Interviewer: The target is a Ycf91-like protein from Nostoc sp.: MDLIVEDLAAIDNKLSQRHIDLDPNGYFIIYIDKTAGLIYAKHFTNIIDERGLAVDPETGKVIPARGKVERTYTTVFAGRTAKELCVKIFEETQPCPVTMLDHAAYLGREFVRAEVALVAGQEYVQD

The starting binder is an antibody Fv: VH: QVQLQQSGPRLVRPSQTLSLTCAISGDSITSDISELSWIRQSPSRGLEWLGRTLYAGNWINDYAVSVKSRITVNPDTSRNQFTLQLNSVTPEDTALYYCARIIYDEDDDTQHYWGQGTLVTVSS VL: QSALTQPASVSGSPGQSITISCTGTSSDFGSSSPVSWYQQHPDKAPKVLLYDNKKRASGVSSRFSGSKSGNTASLTISGLQAEDQADYHCSSRTKSSGAVFGGGTKLTVL

In silico complex, binder last:
Amino acid sequence: MDLIVEDLAAIDNKLSQRHIDLDPNGYFIIYIDKTAGLIYAKHFTNIIDERGLAVDPETGKVIPARGKVERTYTTVFAGRTAKELCVKIFEETQPCPVTMLDHAAYLGREFVRAEVALVAGQEYVQD
Amino acid sequence: QVQLQQSGPRLVRPSQTLSLTCAISGDSITSDISELSWIRQSPSRGLEWLGRTLYAGNWINDYAVSVKSRITVNPDTSRNQFTLQLNSVTPEDTALYYCARIIYDEDDDTQHYWGQGTLVTVSS
Amino acid sequence: QSALTQPASVSGSPGQSITISCTGTSSDFGSSSPVSWYQQHPDKAPKVLLYDNKKRASGVSSRFSGSKSGNTASLTISGLQAEDQADYHCSSRTKSSGAVFGGGTKLTVL
């Protein structure tokens, strides 16, 4: 069953469009793996160029506000708990991949939701 | 083409440290999200998971409660291998030790690899 | 002292279907905990058959299928063949202690 692959692509498009204006350093796709007992956060980076547009740091191309774009993540983070992920991302990663308070608040909420789902053995769908 | 080759001593005296090595060929241990684990098997306890280290940008360690105070699993990326260190062994640690690797894929095509096993006897 | 209980042995004749159960407790092995199944022939390392309750590993015959209902997971082998004679182990994660294996089931093909 390959529903997760298709779901990740749809989530990637949705989050790419949401986060272009929120955080210039990019956005995260979050999922759980119950077999591994972990929460994963894949970071997709961008750079804000001199025109104020988000660009893919590897290609230099402007990241489109809409449409299908398949991207490879730049960095992955994993943790057993929301706190472990927050420590890895916000305290242990330099430079921090999250620059905006609204983005940090969103991630904190999502990591807790993912942790609850992992502990309860339920599905997690990133909001 | 991923293969796991185990090495280490077959006889260890009580109170010493058991050290085993699992060398991986065919792929880098950091090329994917991957889990590197140790499992042992004995007639009295069957298969027993001991612990893991998992690469996902950084390394995450988890150990079985029964051995948590004595165990360390360490990756060595420069040699593409990982080790088991089990301190203060007793004869109850006599077992066939396996290393294993799980590669987690974005497409849910999880790949599992096992070493052939190393029989370790803990005896005076 | 495994948290996962399997029957010690099962048997079947060639061509038949057999089912091996793996049962845990709700306090340690939740109804939503994913289960993996391993086949082990004598003097060989275990080989994964199924993971995430029912996903077949690469190269594993469709004769092997899995399910989970409540705290019980099942491995079903259809069209039983002589080479299926082996030990079968279930495994899952617990809430408190990482992964655990069941005690194992010896399958005899008569």

What does the site look like?

Designer: Target strands offer L38, Y40, V76 and A78 for packing, with charged D33, K34, K42 and R80 nearby and V119 and A120 on a helix. Numbering is sequential along each chain, and binder residues are marked VH or VL. Every structure and binding effect here is computed rather than measured, and the starting design has no reliable placement on the target.

Interviewer: Is the variant with VH I60L and Y104H a poorer binder than the start?

Designer: No, it is predicted to be better and becomes the running best. A defined pose appears: VH L60 in CDR-H2 rests against target L38, A78 and R80, while VH H104 in CDR-H3 hydrogen-bonds to target D33. Leucine plausibly suits the nonpolar patch and histidine the carboxylate, but their contributions cannot be separated.

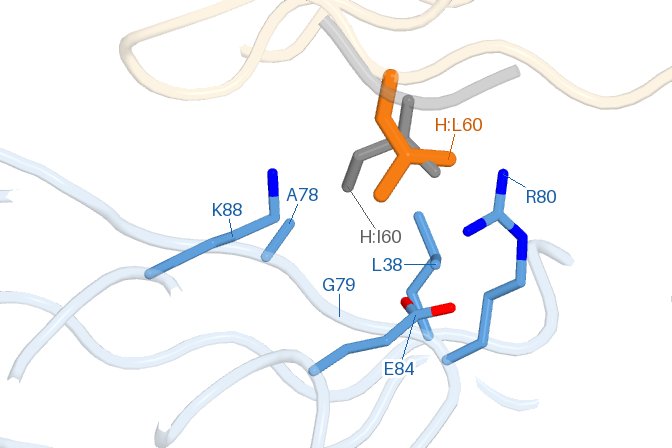
VH I60L with target L38, A78 and R80, showing the old side chain gray, the new one orange and target residues blue. Here and below, any dashes link polar atoms that lie close in one sampled model; the text follows the consensus of the predictions, so the two can differ.

Interviewer: Does VL R93M with S97W improve or worsen binding?

Designer: It worsens predicted binding. In CDR-L3, methionine still touches target A36 but cannot donate arginine's hydrogen bond to its backbone. Tryptophan finds no lasting partner where serine grazed target R80, and VH L60 loses target L38.

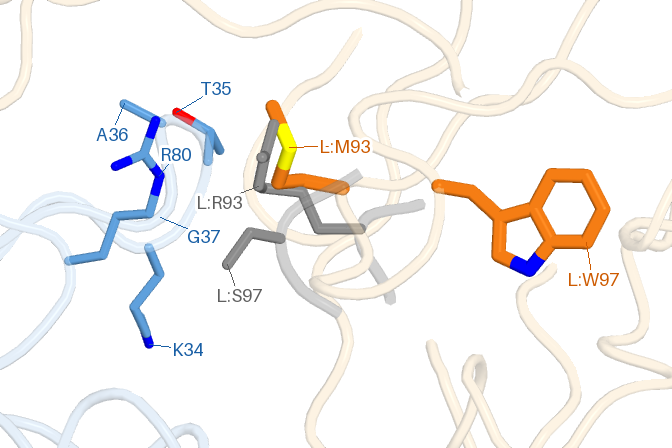
VL R93M and S97W with target A36 and R80.

Interviewer: Is VH N58S with VL R93F a gain or a loss?

Designer: A predicted gain, and both carry forward. VH S58, like the asparagine, only brushes target K88. VL F93 keeps the packing against target A36 without the hydrogen bond, so that bond seems dispensable. A flat ring may suit this loop, though either mutation could be responsible.

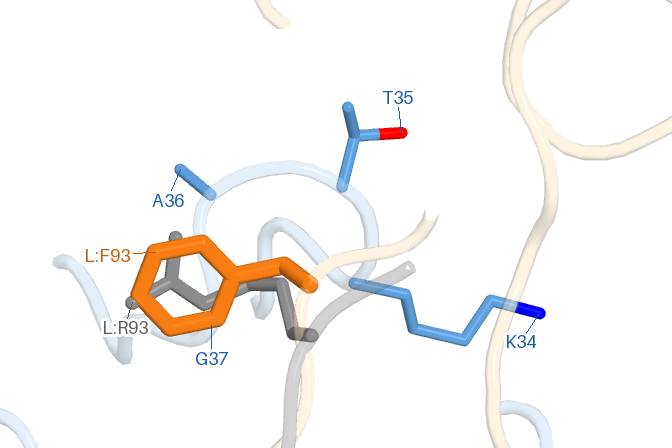
VL R93F beside target T35, A36 and G37.

Interviewer: VL S32N with K95R: good idea or bad?

Designer: Neither; modelled binding holds steady, so the running best stays. VL N32 in CDR-L1 keeps serine's hydrogen bond to the target V119 backbone and adds packing. Where lysine skimmed target V119, VL R95 packs against it, bonds to the target R80 backbone and forms a salt bridge with target E115. The extra contacts bring no evident benefit.

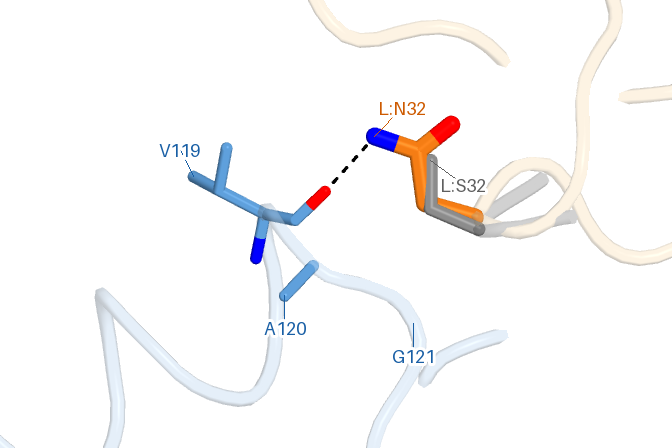
VL S32N beside target V119, A120 and G121.

Interviewer: Do VH I33L and A56I with VL S32D make a poorer binder than the running best?

Designer: Yes, far poorer in the prediction. Previously VH I33 in CDR-H1 touched target Y40 and V76, VH A56 touched V76, and VL S32 bonded to target V119. Now no dependable pose remains. Crowding by isoleucine or burial of aspartate's charge are possible causes.

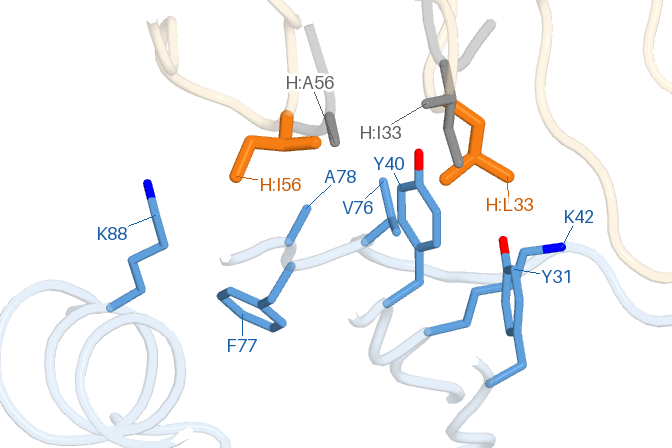
VH I33L and A56I with target Y40, V76 and F77.

Interviewer: Does VH G57S with VL S32N improve binding or worsen it?

Designer: It is computed to worsen it. Glycine hardly reached target V76, whereas VH S57 hydrogen-bonds to its backbone and meets target F77. However, VL N32 lies against target A120 and G121 without the V119 bond, and VH L60 leaves target L38. Those losses may outweigh the additions.

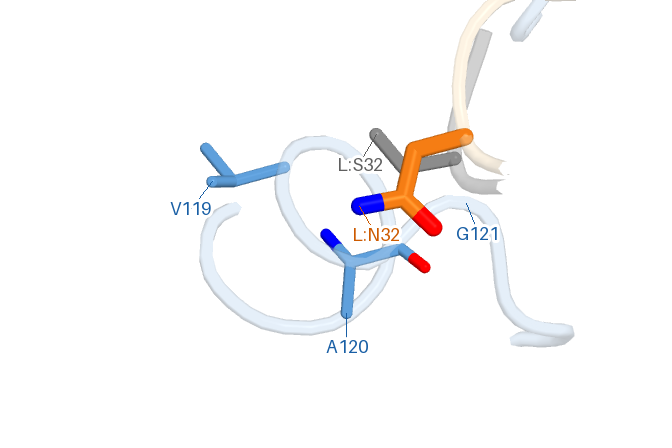
VL S32N with target V119, A120 and G121.

Interviewer: In your view, is VH I33L with VL S32N a gain or a loss?

Designer: Seemingly a loss, as modelled. Leucine retains target Y40 and V76, VH D32 gains target Y73 and V76, and VL N32 bonds to target A120 instead of V119. The cost may lie elsewhere: VH L60 and N61 release target R80, and VL F93 releases target A36.

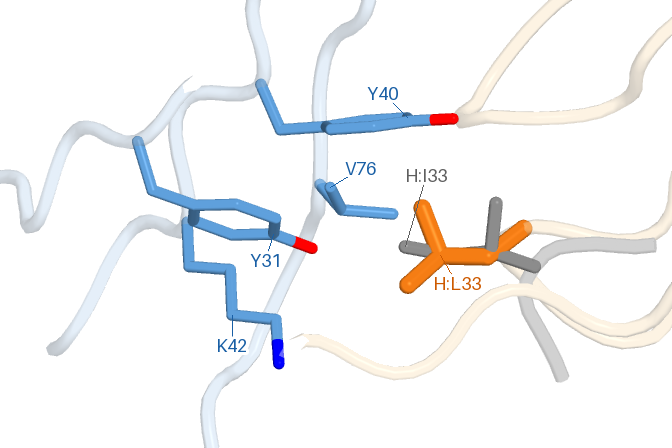
VH I33L with target Y40 and V76.

Interviewer: VH I33D with H104L: good or bad for binding?

Designer: Bad; predicted binding drops sharply, and the pose becomes uncertain. Aspartate puts a charge where isoleucine met target Y40 and V76, and leucine cannot make histidine's hydrogen bond to target D33. Either could do the damage.

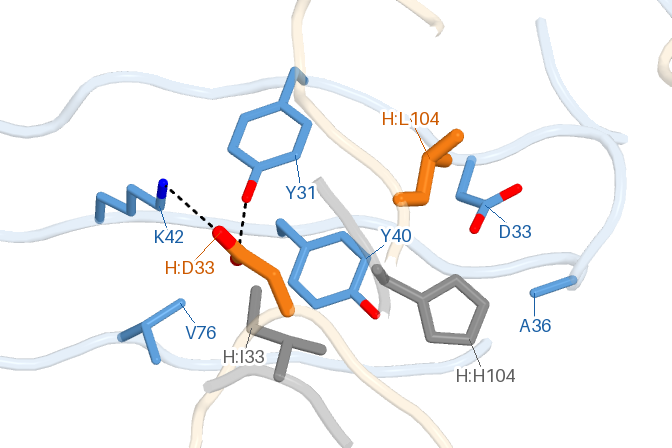
VH I33D and H104L with target D33, Y40 and V76.

Interviewer: Is the variant with VH T110S and VL F93Y a poorer binder?

Designer: No, it is predicted to be equivalent and is not kept. VH position 110 has no stable target contact either way. The tyrosine lies against target G37 instead of A36, suggesting that this loop tolerates either aromatic ring.

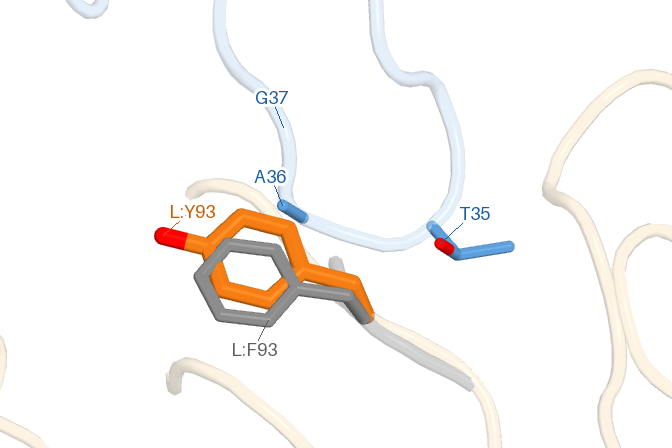
VL F93Y beside target T35, A36 and G37.

Interviewer: Does VL S32Y with K54S improve or worsen binding?

Designer: Neither; the prediction looks neutral, so the running best stands. Tyrosine trades serine's hydrogen bond to target V119 for packing, still touching target A120. VL position 54 in CDR-L2 engages nothing on the target before or after.

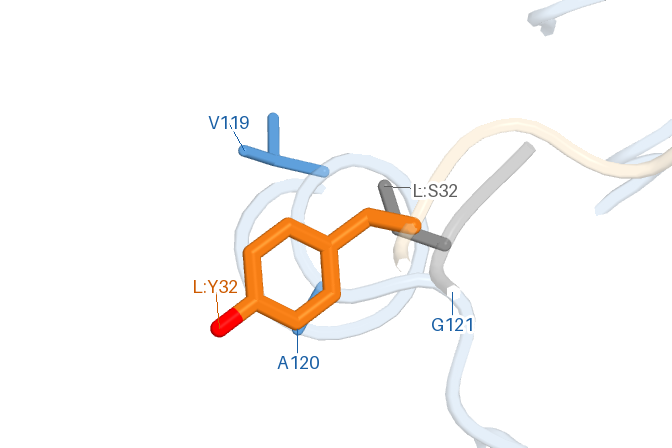
VL S32Y beside target V119, A120 and G121.

Interviewer: Is VH I33L alone a gain or a loss?

Designer: A computed loss. Leucine again keeps target Y40 and V76 while VH D32 gains target Y73 and V76. But VH L54 loses target L38, and VH L60 and N61 lose target R80. The different branching may shift the binder at CDR-H2's expense in this background.

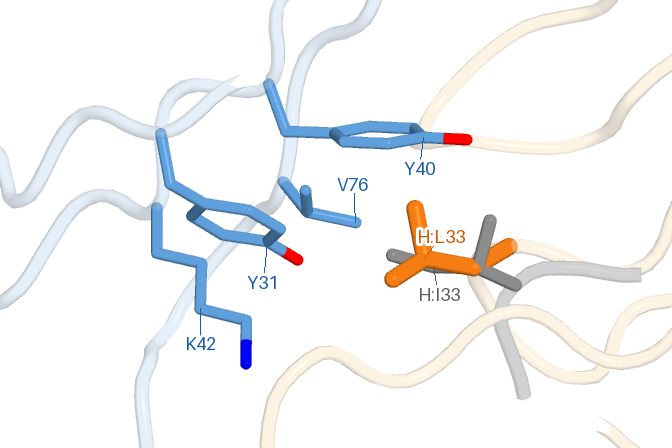
VH I33L with target Y31, Y40 and V76.

Interviewer: VH I33L and G57S together with VL S32N: good idea or bad?

Designer: Good, narrowly; predicted affinity rises slightly, and all three carry forward. VH L33 keeps its packing, VH D32 gains target Y73 and V76, and VL N32 bonds to target A120. VH S57 pairs backbone to backbone with target V76 and touches F77. This time the contacts with target L38 and R80 survive, perhaps because serine steadies CDR-H2 in the arrangement leucine favors. Mutations that fare poorly in smaller combinations can help together.

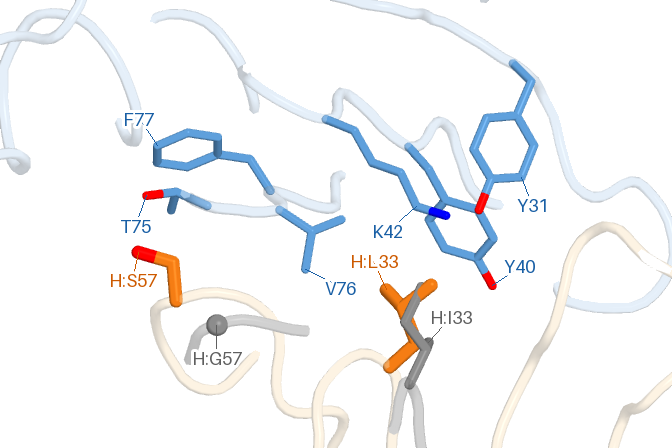
VH I33L and G57S with target Y40, V76 and F77.

Interviewer: Does VH D107E with VL P34D give a poorer binder than the running best?

Designer: No, an equivalent one by prediction, so neither stays. Neither acid at VH position 107 holds a steady contact here. VL D34 keeps proline's packing against target K34 and T35 and adds a hydrogen bond to T35, possibly offset by VH E106 losing its salt bridge to target K42.

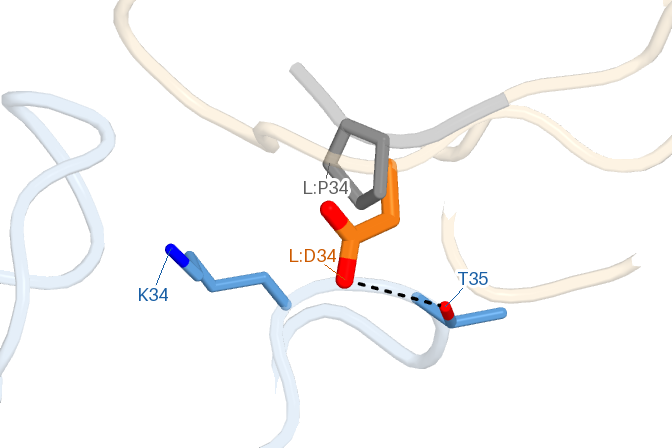
VL P34D beside target K34 and T35.

Interviewer: Does VH L33V with N61E improve or worsen binding?

Designer: It is expected to worsen it. Valine still meets target Y40 and V76, and glutamate keeps the backbone hydrogen bond to target R80. VH D32, though, loses target Y73 and V76. The shorter valine may reposition its neighbor, but the new charge could also matter.

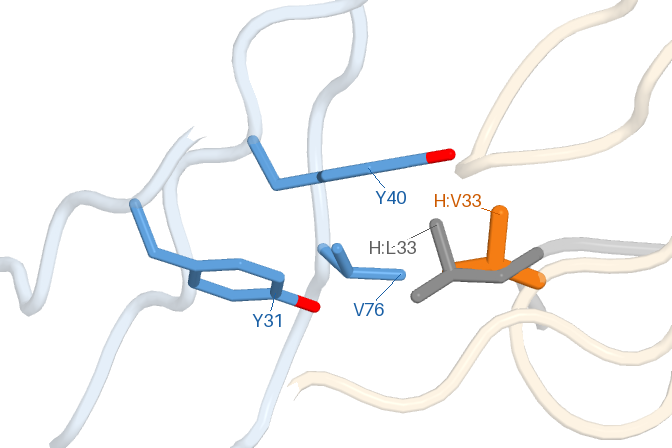
VH L33V with target Y31, Y40 and V76.

Interviewer: Is VH Q111E with VL K95R a gain or a loss?

Designer: A slight predicted gain, and both are kept. VL R95 settles against target V119, which lysine only grazed, while VH position 111 remains without a lasting partner. Arginine's broader end may help, but it also appears in an earlier neutral variant, so the credit is uncertain.

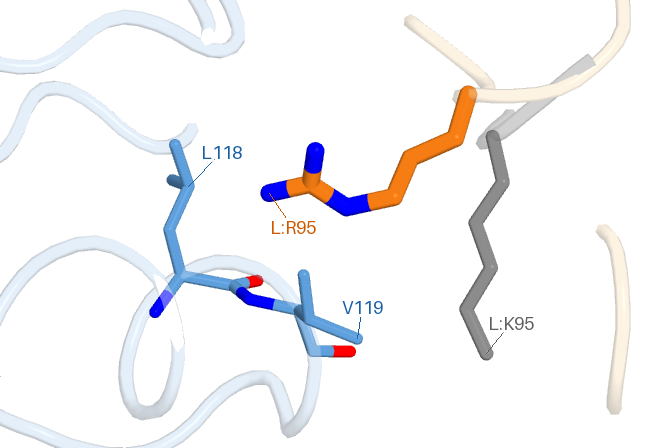
VL K95R beside target L118 and V119.

Interviewer: VH I103P: good idea or bad?

Designer: Good; computed affinity edges up, making this the running best. Neither residue holds the target directly, but neighboring VH H104 gains packing against target D33 and A36, even as VH L60 loses target L38 and G79. Proline restricts the backbone and may favor a useful CDR-H3 shape.

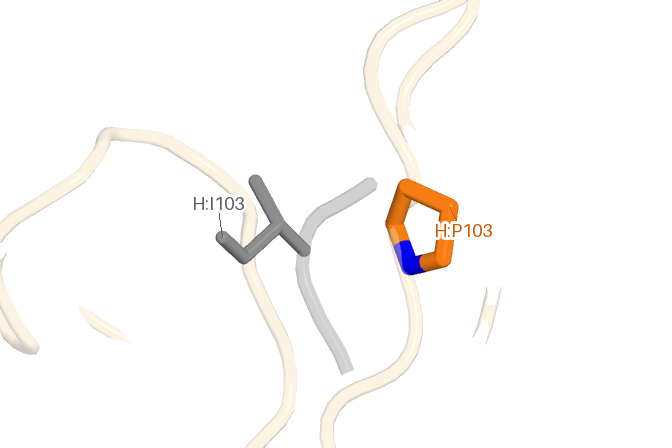
VH I103P, with no target residue near enough to draw.

Interviewer: Is the variant with VL F29L and A99L a poorer binder?

Designer: No, it is modelled as equivalent and is set aside. Neither position makes a persistent target contact before or after. Elsewhere, VH L60 regains target L38 while VH H104 loses its backbone bond to target Y40, changes that may balance.

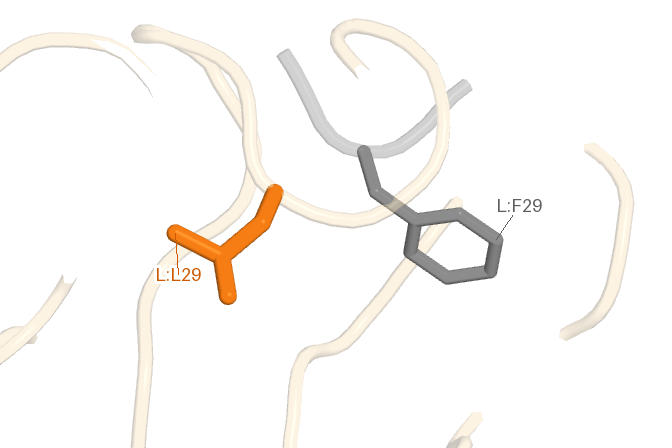
VL F29L, with no target residue near enough to draw.

Interviewer: Does VL R95V improve or worsen binding?

Designer: Neither; it is predicted to be neutral, so arginine stays. The shorter valine gives up target V119, suggesting that this contact is not essential.

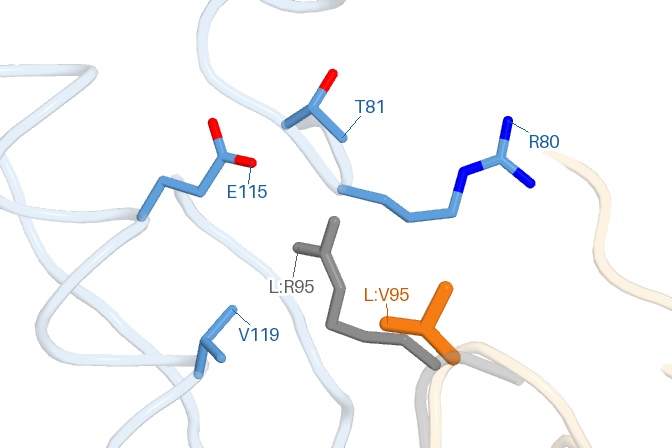
VL R95V with target R80, E115 and V119.

Interviewer: Which design is best overall?

Designer: The one carrying VH I33L, G57S, N58S, I60L, I103P, Y104H and Q111E with VL S32N, R93F and K95R. It is predicted to bind far better than the start, with a confidently modelled interface. Its sequence is: VH: QVQLQQSGPRLVRPSQTLSLTCAISGDSITSDLSELSWIRQSPSRGLEWLGRTLYASSWLNDYAVSVKSRITVNPDTSRNQFTLQLNSVTPEDTALYYCARIPHDEDDDTEHYWGQGTLVTVSS VL: QSALTQPASVSGSPGQSITISCTGTSSDFGSNSPVSWYQQHPDKAPKVLLYDNKKRASGVSSRFSGSKSGNTASLTISGLQAEDQADYHCSSFTRSSGAVFGGGTKLTVL

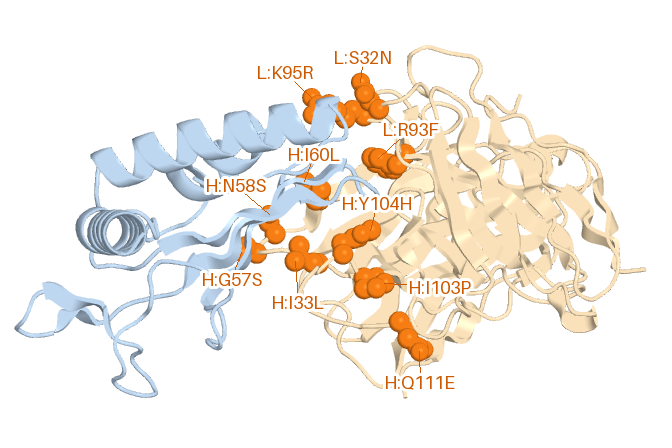
The final complex, with the target pale blue, the binder pale orange and side chains that differ from the start as orange spheres.

Interviewer: What does this target want from a binder?

Designer: The predictions favor modest nonpolar side chains across its strands: VH L33 on target Y40 and V76, VH L54 on target L38, and VH A56 on target V76 through A78. Beside them, VH D32 hydrogen-bonds to target Y73, small VH S57 pairs with the target V76 backbone, and VH L60, N61 and D62 hold target R80.

In CDR-H3, they favor a hydrogen-bonding VH H104 facing target D33, preceded by proline, and acidic VH D105 and D107 facing target K42, with the latter also reaching target K68. An aromatic ring at VL position 93 covers target A36 and G37, and VL D52 pairs with target K34. VL position 95 is more forgiving.

They disfavor the combinations that put charge at VH 33 with leucine at VH 104, or bulk at VH 56 with an acid at VL 32. They also disfavor VH L33 alone, and favor it only alongside VH S57 and VL N32, where the new contacts leave the hold on target R80 intact.